The target is a DUF2507 domain-containing protein from Salibacterium, possibly just one domain of it: MNDFNYSLLRETLLPALLGTDEPDILYWGGRRIAREYKKETIEEMQVFFREAGWGDLALTSEKRKEMEFEMPLAREEKHLDRHLEAGFLAEQMEHLKNTSAETMVTEKRKRVLFHVYWD

The starting binder is an antibody Fv: VH: DVQLVESGGGLVQPGGSRKLSCAASGFIFLIMSMHWVRQAPEMGLEWVAYISDDGERKYYGDTVKGRFTISRDNPKNTLFLQMTSLRSEDTAMYYCARDVPGTSSRVYFFGYWGQGTSVTVSS VL: NIMLTQSPSSLAVSAGERVTMSCKSTQSLQFGSLPIYTLAWYQQKPGQSPKLLIYWASTRHSGVPDRFTGSGSGTDFTLTINSVQPEDLAVYYCHQGSRPATFGGGTKLEIK

Computed backbone of the complex, before any changes:
Amino acid sequence: MNDFNYSLLRETLLPALLGTDEPDILYWGGRRIAREYKKETIEEMQVFFREAGWGDLALTSEKRKEMEFEMPLAREEKHLDRHLEAGFLAEQMEHLKNTSAETMVTEKRKRVLFHVYWD
Amino acid sequence: DVQLVESGGGLVQPGGSRKLSCAASGFIFLIMSMHWVRQAPEMGLEWVAYISDDGERKYYGDTVKGRFTISRDNPKNTLFLQMTSLRSEDTAMYYCARDVPGTSSRVYFFGYWGQGTSVTVSS
Amino acid sequence: NIMLTQSPSSLAVSAGERVTMSCKSTQSLQFGSLPIYTLAWYQQKPGQSPKLLIYWASTRHSGVPDRFTGSGSGTDFTLTINSVQPEDLAVYYCHQGSRPATFGGGTKLEIK
């Protein structure tokens, strides 16, 4: 039931409503969600991803001005735009680093990579 | 269709002030960062200013910092550039521009441009 | 600031010919540690505003014909028009998109 409710909204309704603007609107929305649900640690962000039903977020690389996160995709056949998660990560990183940040998304067959960069 | 229409240009004396407007339509203005870019015969194309979707972040090119202020009115779908202490080297065609998808405060690719409004600063 | 040098400053070719033009930057345009570059190409036809052709060095913007191809890496970038059409008469500008963004001086393309 919870999986269907999430899927109905995220996989069917939002793409239909947002059309070709979906990536931009989701990225903007992710930033707004992060402002409402500020997180102070990477572990808290990972917990939020699970609670929100987004997936299991793992930090795979950390450098002075960038991080890479990985998230396995459970439903490879049903493509889901991941700019919502990307926007959330960007805004949380701006909060944690107190500077401008952006996230780029790279989709793989069974996982998605989030490349977060800040000033 | 994305449309950006600039207005408010014209002739102005050195040291003067001028406020440019850009009316936006055909996209969801309030979720997009916006820019001003200018083009002068001798200086070519120059990025002037950036404003984030909510107006909380603003960045300026070095040549205009301290003299120009970018702002936006999201309910009215309008972008502004307030120019003060104008100099002859500010003479240019001024364009408002929108980024390609994927809003960024660090990397700018100007996917959509208005037709421009001309500002001439004559001595 | 990152300076961009375009060459040639102008050229004239016959319709149907292949055209290449160069953009060189004073610093690498690599974004972070990824093999992507903050380089774009714009077309400006007489009396018109600039139009985005290519961004991220090689990605065509929506509606741009596939005869336009961007390539290059690091500090050296090329715009190629495989079969020039009469409507391609324009000035072509390269641009680097990292703040503060900067533009090249342009390459004027004429059709004979």

HC and LC mark the binder's heavy and light chains, each numbered sequentially. All structures and binding effects here are computed, not measured, and could be mistaken.

The site combines helices, strands and loops. The HC meets the target's helical Asp24, Ile25, Trp28, Arg35 and Glu94, and reaches across to Glu102 and Asp119. The LC lies mostly over strands bearing Glu66, Met104, His115 and Tyr117. Each step is compared with the baseline, the best design so far.

## Step 1: HC D53F and LC I36M

HC Asp53 hydrogen-bonds to the target's Trp28 and rests against it, while LC Ile36 grazes target Met104. What is the verdict on HC D53F with LC I36M?

Unfavourable: predicted binding goes down. No reliable pose emerges, so there are no new contacts to read. Phenylalanine cannot make aspartate's hydrogen bond, but either mutation could be responsible.

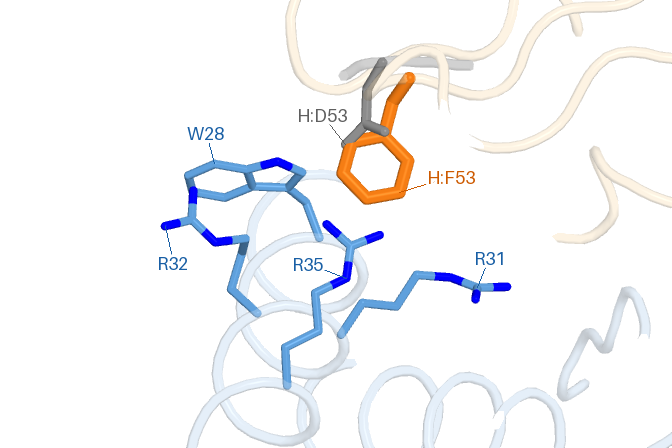
HC D53F near target Trp28, Arg31 and Arg35, with the old side chain gray, the new one orange and target residues blue. Here and below, any dashes link polar atoms that lie close in one sampled model; the text goes by what most predictions agree on, which may be fewer bonds.

## Step 2: HC R57Q

HC Arg57 forms a salt bridge with the target's Glu94 but also sits near the like-charged Arg31. Would I regret ordering R57Q?

Probably, since modelled binding gets worse. The pose is again uncertain. Neutral glutamine may give up more attraction to Glu94 than it relieves in repulsion.

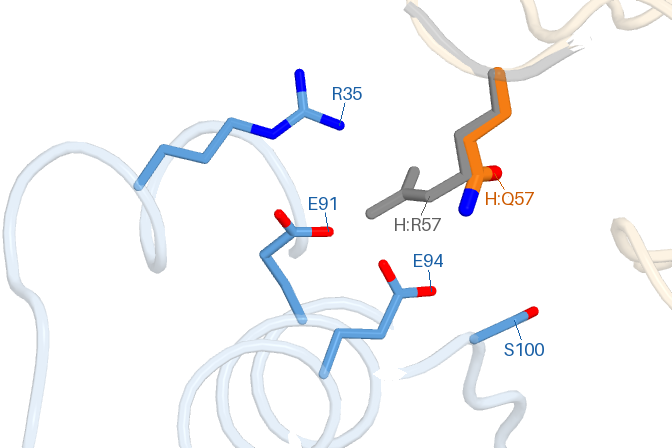
HC R57Q, laid onto the earlier design's pose, near target Arg35, Glu91, Glu94 and Ser100.

## Step 3: HC L30F and T103P

HC Leu30 leans on the target's Trp28, and HC Thr103 only brushes target Glu102. True or false: L30F with T103P costs some binding.

False: the predicted gain is large, and both mutations enter the baseline. Phe30 keeps the Trp28 contact, while Pro103 nestles against target Asp24 and Tyr27. An aromatic partner could suit tryptophan, and proline may stiffen CDR-H3 while adding packing, but the credit cannot be divided.

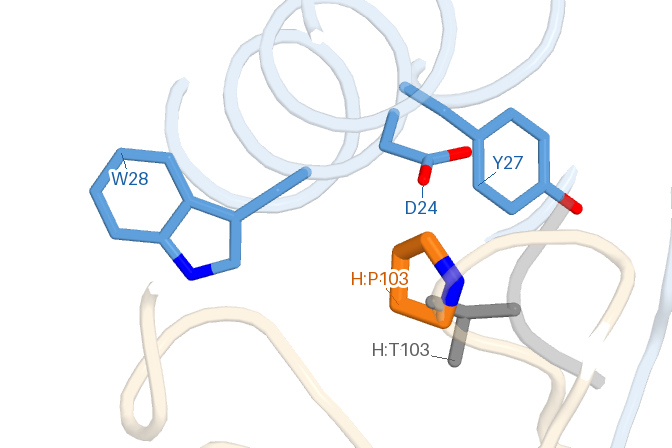
HC T103P beside target Asp24, Tyr27 and Trp28.

## Step 4: HC R57H

HC Arg57 still pairs with the target's Glu94. Does R57H make a better binder than the baseline?

No, they are predicted to be on par, so arginine stays. His57 hydrogen-bonds to Glu94 and lies against it and target Ser100. Elsewhere, HC Tyr59 gains a hydrogen bond to target Asp119, while HC Asp53 loses its bond to Trp28. Holding on to Glu94 may matter more here than charge itself, though glutamine was tried on a different baseline.

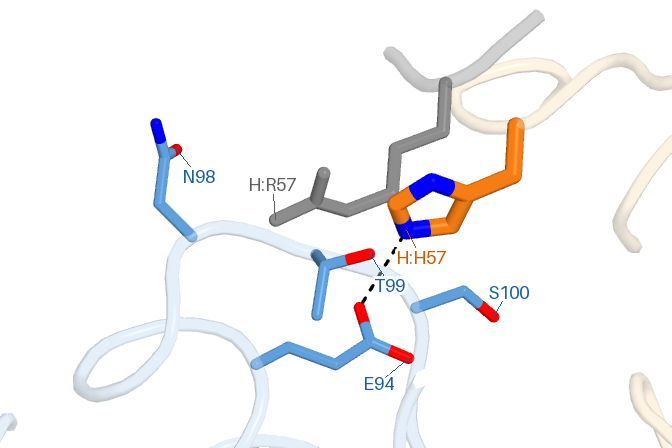
HC R57H near target Glu94, Thr99 and Ser100.

## Step 5: HC S52R

HC Ser52, in CDR-H2, has no lasting contact with the target. How would you judge S52R?

Favourable: computed binding goes up, and the mutation is carried forward. Arg52 makes salt bridges with the target's Glu91 and Glu94. Reaching these acids apparently outweighs its closeness to target Arg31 and Arg35, along with a lost hydrogen bond from HC Ser105 to target Glu102.

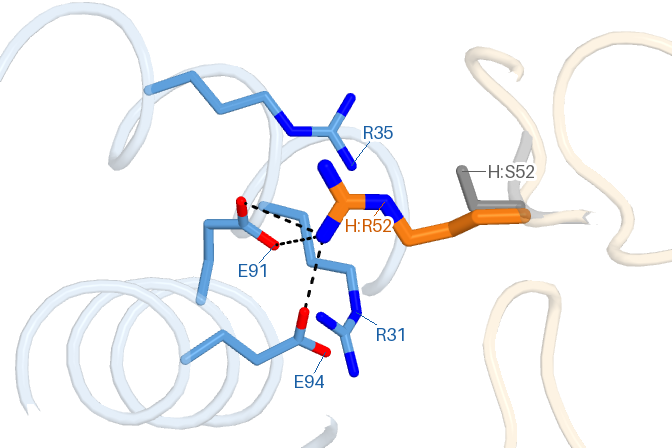
HC S52R among target Arg31, Arg35, Glu91 and Glu94.

## Step 6: HC S105P

HC Ser105 now only skims the target's Glu102. Is S105P an order I would regret?

No, it improves predicted binding and joins the baseline. Pro105 settles against the target strand at Glu102 and Met104. Serine had little left to lose, and the ring probably adds nonpolar contact while restraining the loop.

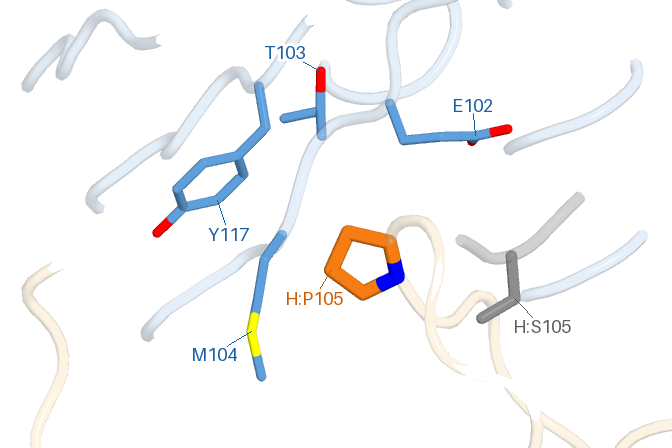
HC S105P near target Glu102, Met104 and Tyr117, with the old binder laid onto the new pose.

## Step 7: HC R52H and D54Q

HC Arg52 pairs with the target's Glu94, close to Arg31 and Arg35, and HC Asp54 pairs with Arg35. True or false: R52H with D54Q sacrifices binding.

True, and the modelled loss is large. His52 hydrogen-bonds to Arg31, and Gln54 just reaches target Trp28. Both salt bridges are gone, which likely explains the drop, though each mutation's share is unknown.

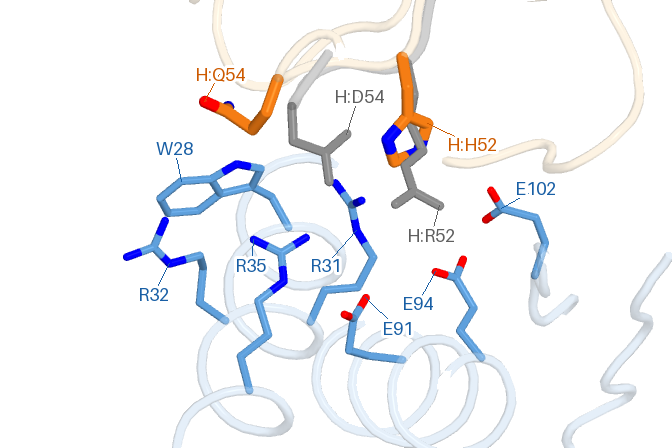
HC R52H and D54Q near target Trp28, Arg31, Arg35 and Glu94.

## Step 8: HC P101R and LC L34F

HC Pro101 lightly touches the target's Asp24, and LC Leu34 rests on target His115. Does HC P101R with LC L34F beat the baseline?

No, it is predicted to be a far poorer binder. Arg101 gains a salt bridge to target Glu102, and Phe34 spreads over Met104, His115 and Tyr117. Yet HC Pro103 leaves target Pro23 and Asp24. A reshaped CDR-H3 may cost more than the new contacts repay, although neither mutation is tested alone.

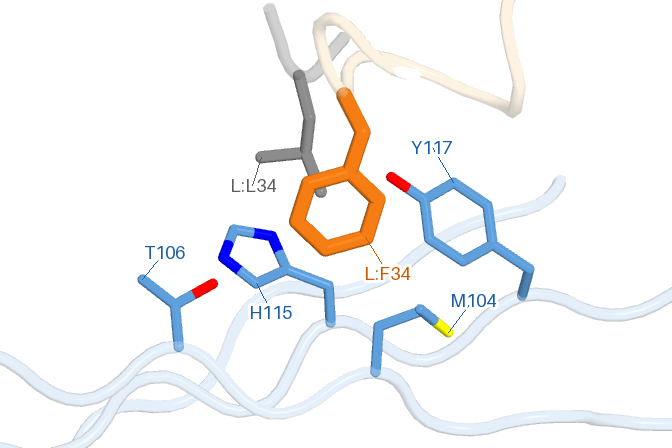
LC L34F near target Met104, His115 and Tyr117.

## Step 9: HC I31M and R52H

HC Ile31 fits against the target's Asp24, Ile25 and Trp28, while HC Arg52 bridges to Glu94. What verdict do I31M and R52H earn together?

Unfavourable: expected binding falls sharply. The complex has no dependable pose. Losing arginine's charge is a plausible cause, as in step 7, but flexible methionine might also fit the helix less well than branched isoleucine.

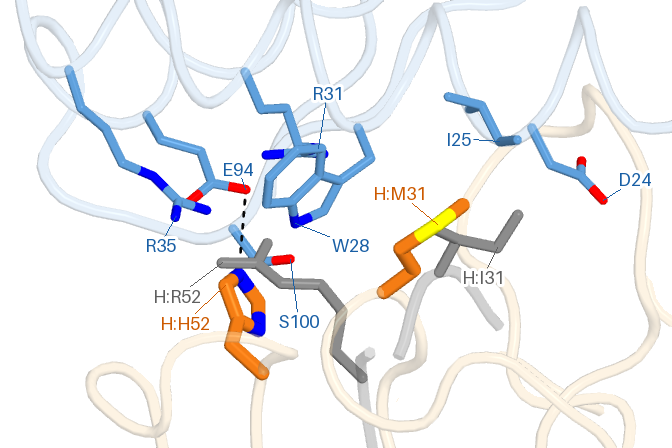
HC I31M and R52H near target Asp24, Ile25, Trp28 and Glu94.

## Step 10: HC K58T and LC G32L

HC Lys58 makes no consistent target contact, and LC Gly32 grazes the target's Glu66 and Tyr117. Would I be sorry to order HC K58T with LC G32L?

Not really: predicted binding is about unchanged, and neither mutation is kept. Thr58 also stays clear of the target. Leu32 presses against Glu66 and Tyr117, while HC Ile28 slips off target Ile25, so the changes may cancel.

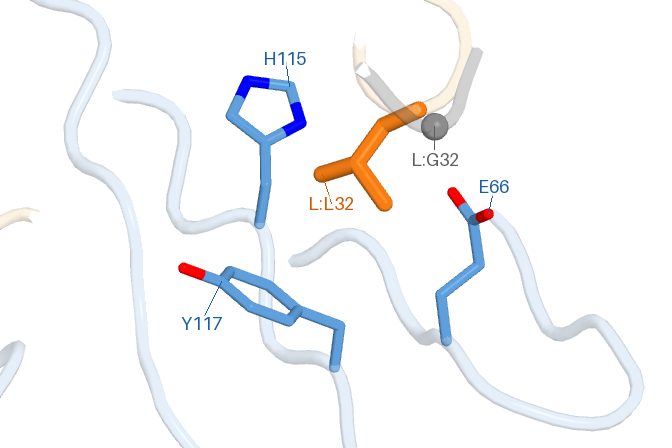
LC G32L beside target Glu66, His115 and Tyr117.

## Step 11: HC R52Y

HC Arg52 holds the target's Glu94 despite the nearby Arg31 and Arg35. True or false: R52Y weakens binding.

True, and by a wide predicted margin. Tyr52 hydrogen-bonds to target Glu94 and Ser100, but HC Arg106 loses its links to target Trp118 and Asp119. Together with the serine and histidine variants, this suggests that position 52 needs a long, positive side chain.

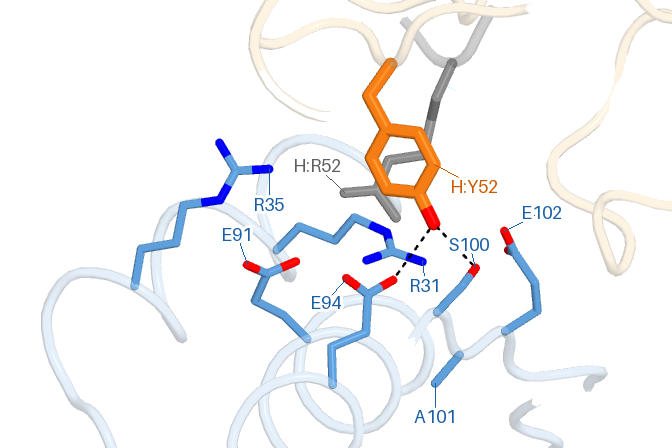
HC R52Y near target Arg31, Arg35, Glu94 and Ser100.

## Step 12: HC Y50S and G102L

HC Tyr50 brushes the target's Glu102, and HC Gly102 makes a backbone hydrogen bond to target Asp24. Is the Y50S and G102L version the better binder?

No, it is computed to be poorer. Ser50 falls out of contact. Leu102 keeps the backbone bond and lies against target Pro23, Asp24, Tyr27 and His83, but HC Pro103 loses Asp24 and Tyr27. Leucine seems to displace its neighbour, though Y50S may contribute too.

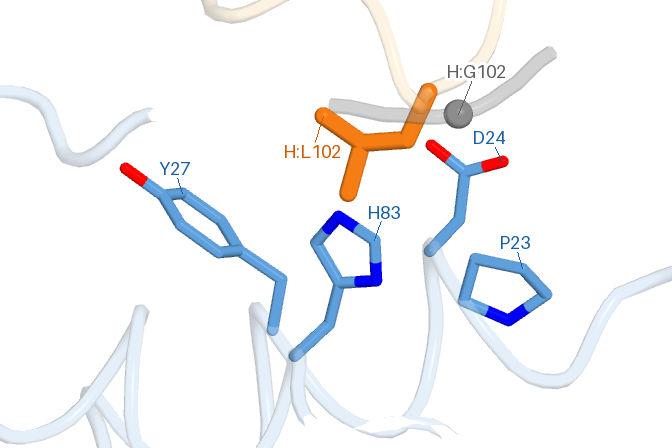
HC G102L near target Pro23, Asp24, Tyr27 and His83.

## Step 13: HC G102H and LC W56R

HC Gly102 bonds to the target's Asp24 through its backbone, and LC Trp56 covers target Met104. What is the call on HC G102H with LC W56R?

Unfavourable: predicted binding drops steeply. His102 retains the bond and meets target Tyr27, but HC Pro103 comes off Pro23 and Asp24. Arg56 finds no stable partner. Both loop crowding and the lost hydrophobic contact could be to blame.

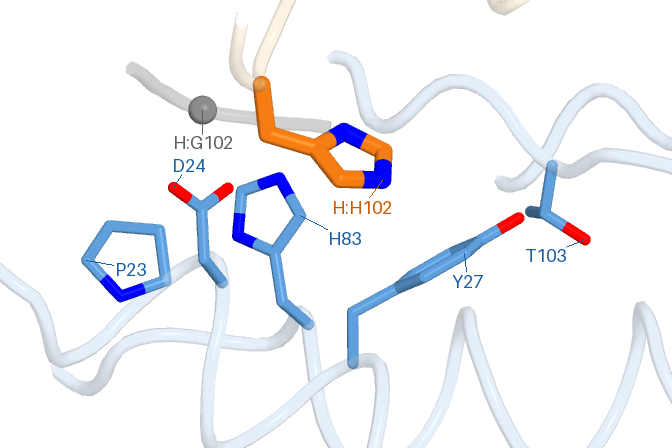
HC G102H near target Pro23, Asp24, Tyr27 and His83.

## Step 14: LC G32L

LC Gly32 sits at the fringe of the target's Glu66 and Tyr117. Would I regret G32L on its own?

Not really, as modelled binding stays about level; glycine remains. Leu32 now lies against target His115 and Tyr117. As in step 10, leucine fits without an evident benefit, and the contacts do not explain why.

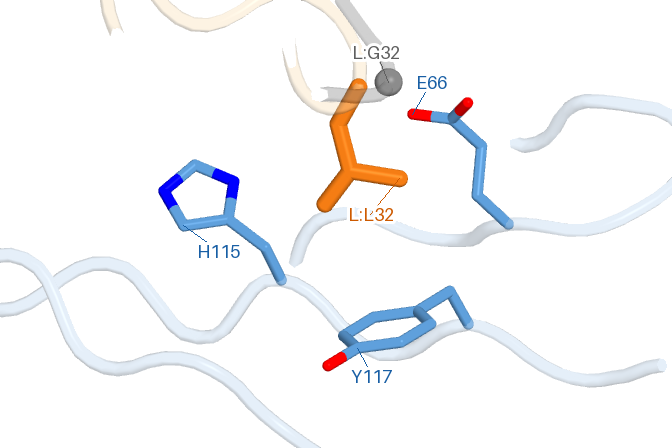
LC G32L beside target Glu66, His115 and Tyr117.

## Step 15: HC G102S

HC Gly102 touches the target through its backbone bond to Asp24. True or false: G102S gives up binding.

True, with a large predicted loss. Ser102 has no persistent target contact, and HC Arg106 loses its hydrogen bond to the backbone of target Trp118. Since the leucine and histidine variants also fare worse even with the Asp24 bond intact, the loop probably needs glycine's small size or backbone freedom.

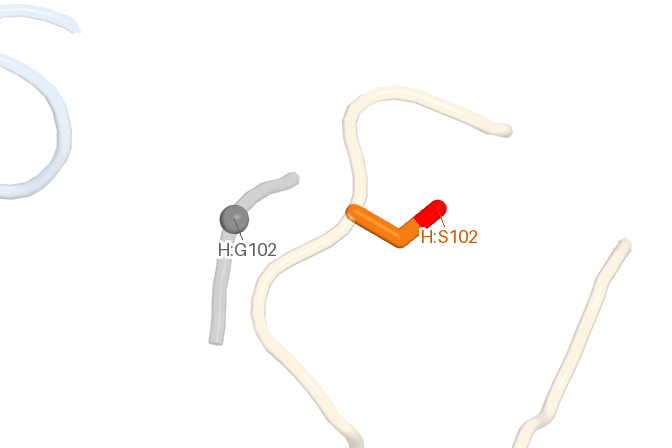
HC G102S, with the old binder laid onto the new pose and no target residue close enough to draw.

## What this target wants

The best design comes from step 6 and carries HC L30F, S52R, T103P and S105P. It has a confidently modelled interface and is predicted to bind far better than the start.

Its sequence is: VH: DVQLVESGGGLVQPGGSRKLSCAASGFIFFIMSMHWVRQAPEMGLEWVAYIRDDGERKYYGDTVKGRFTISRDNPKNTLFLQMTSLRSEDTAMYYCARDVPGPSPRVYFFGYWGQGTSVTVSS VL: NIMLTQSPSSLAVSAGERVTMSCKSTQSLQFGSLPIYTLAWYQQKPGQSPKLLIYWASTRHSGVPDRFTGSGSGTDFTLTINSVQPEDLAVYYCHQGSRPATFGGGTKLEIK

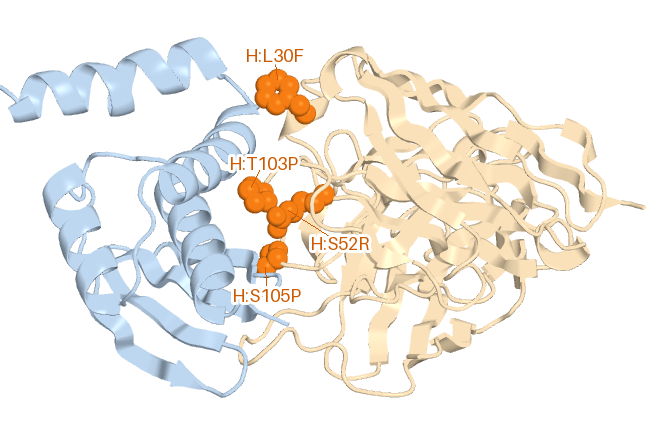
The final complex, with the target pale blue, the binder pale orange and side chains that differ from the start as orange spheres.

The predictions favor nonpolar side chains at HC 28, 30, 31 and 32 against the target's Asp24, Ile25 and Trp28. In CDR-H2 they favor complementary charges: Arg52 facing target Glu94, and Asp54 facing target Arg35. HC 57 also engages Glu94, with arginine or histidine.

In CDR-H3, they favor Gly102 bonded to target Asp24, Pro103 against target Pro23, Asp24, Tyr27 and His83, and Pro105 on target Glu102 and Met104. HC Arg106 and LC Arg99 pair with target Asp119. Hydrophobic LC Phe31, Leu34, Ile36 and Trp56 cover the target's Met104, His115 and Tyr117, although their individual worth is untested.

The predictions argue against neutral residues at HC 52, glutamine at HC 57, any side chain tried at HC 102, and combinations that dislodge HC Pro103. Extra contacts alone are no guarantee of a predicted gain, especially when they come at the expense of existing ones.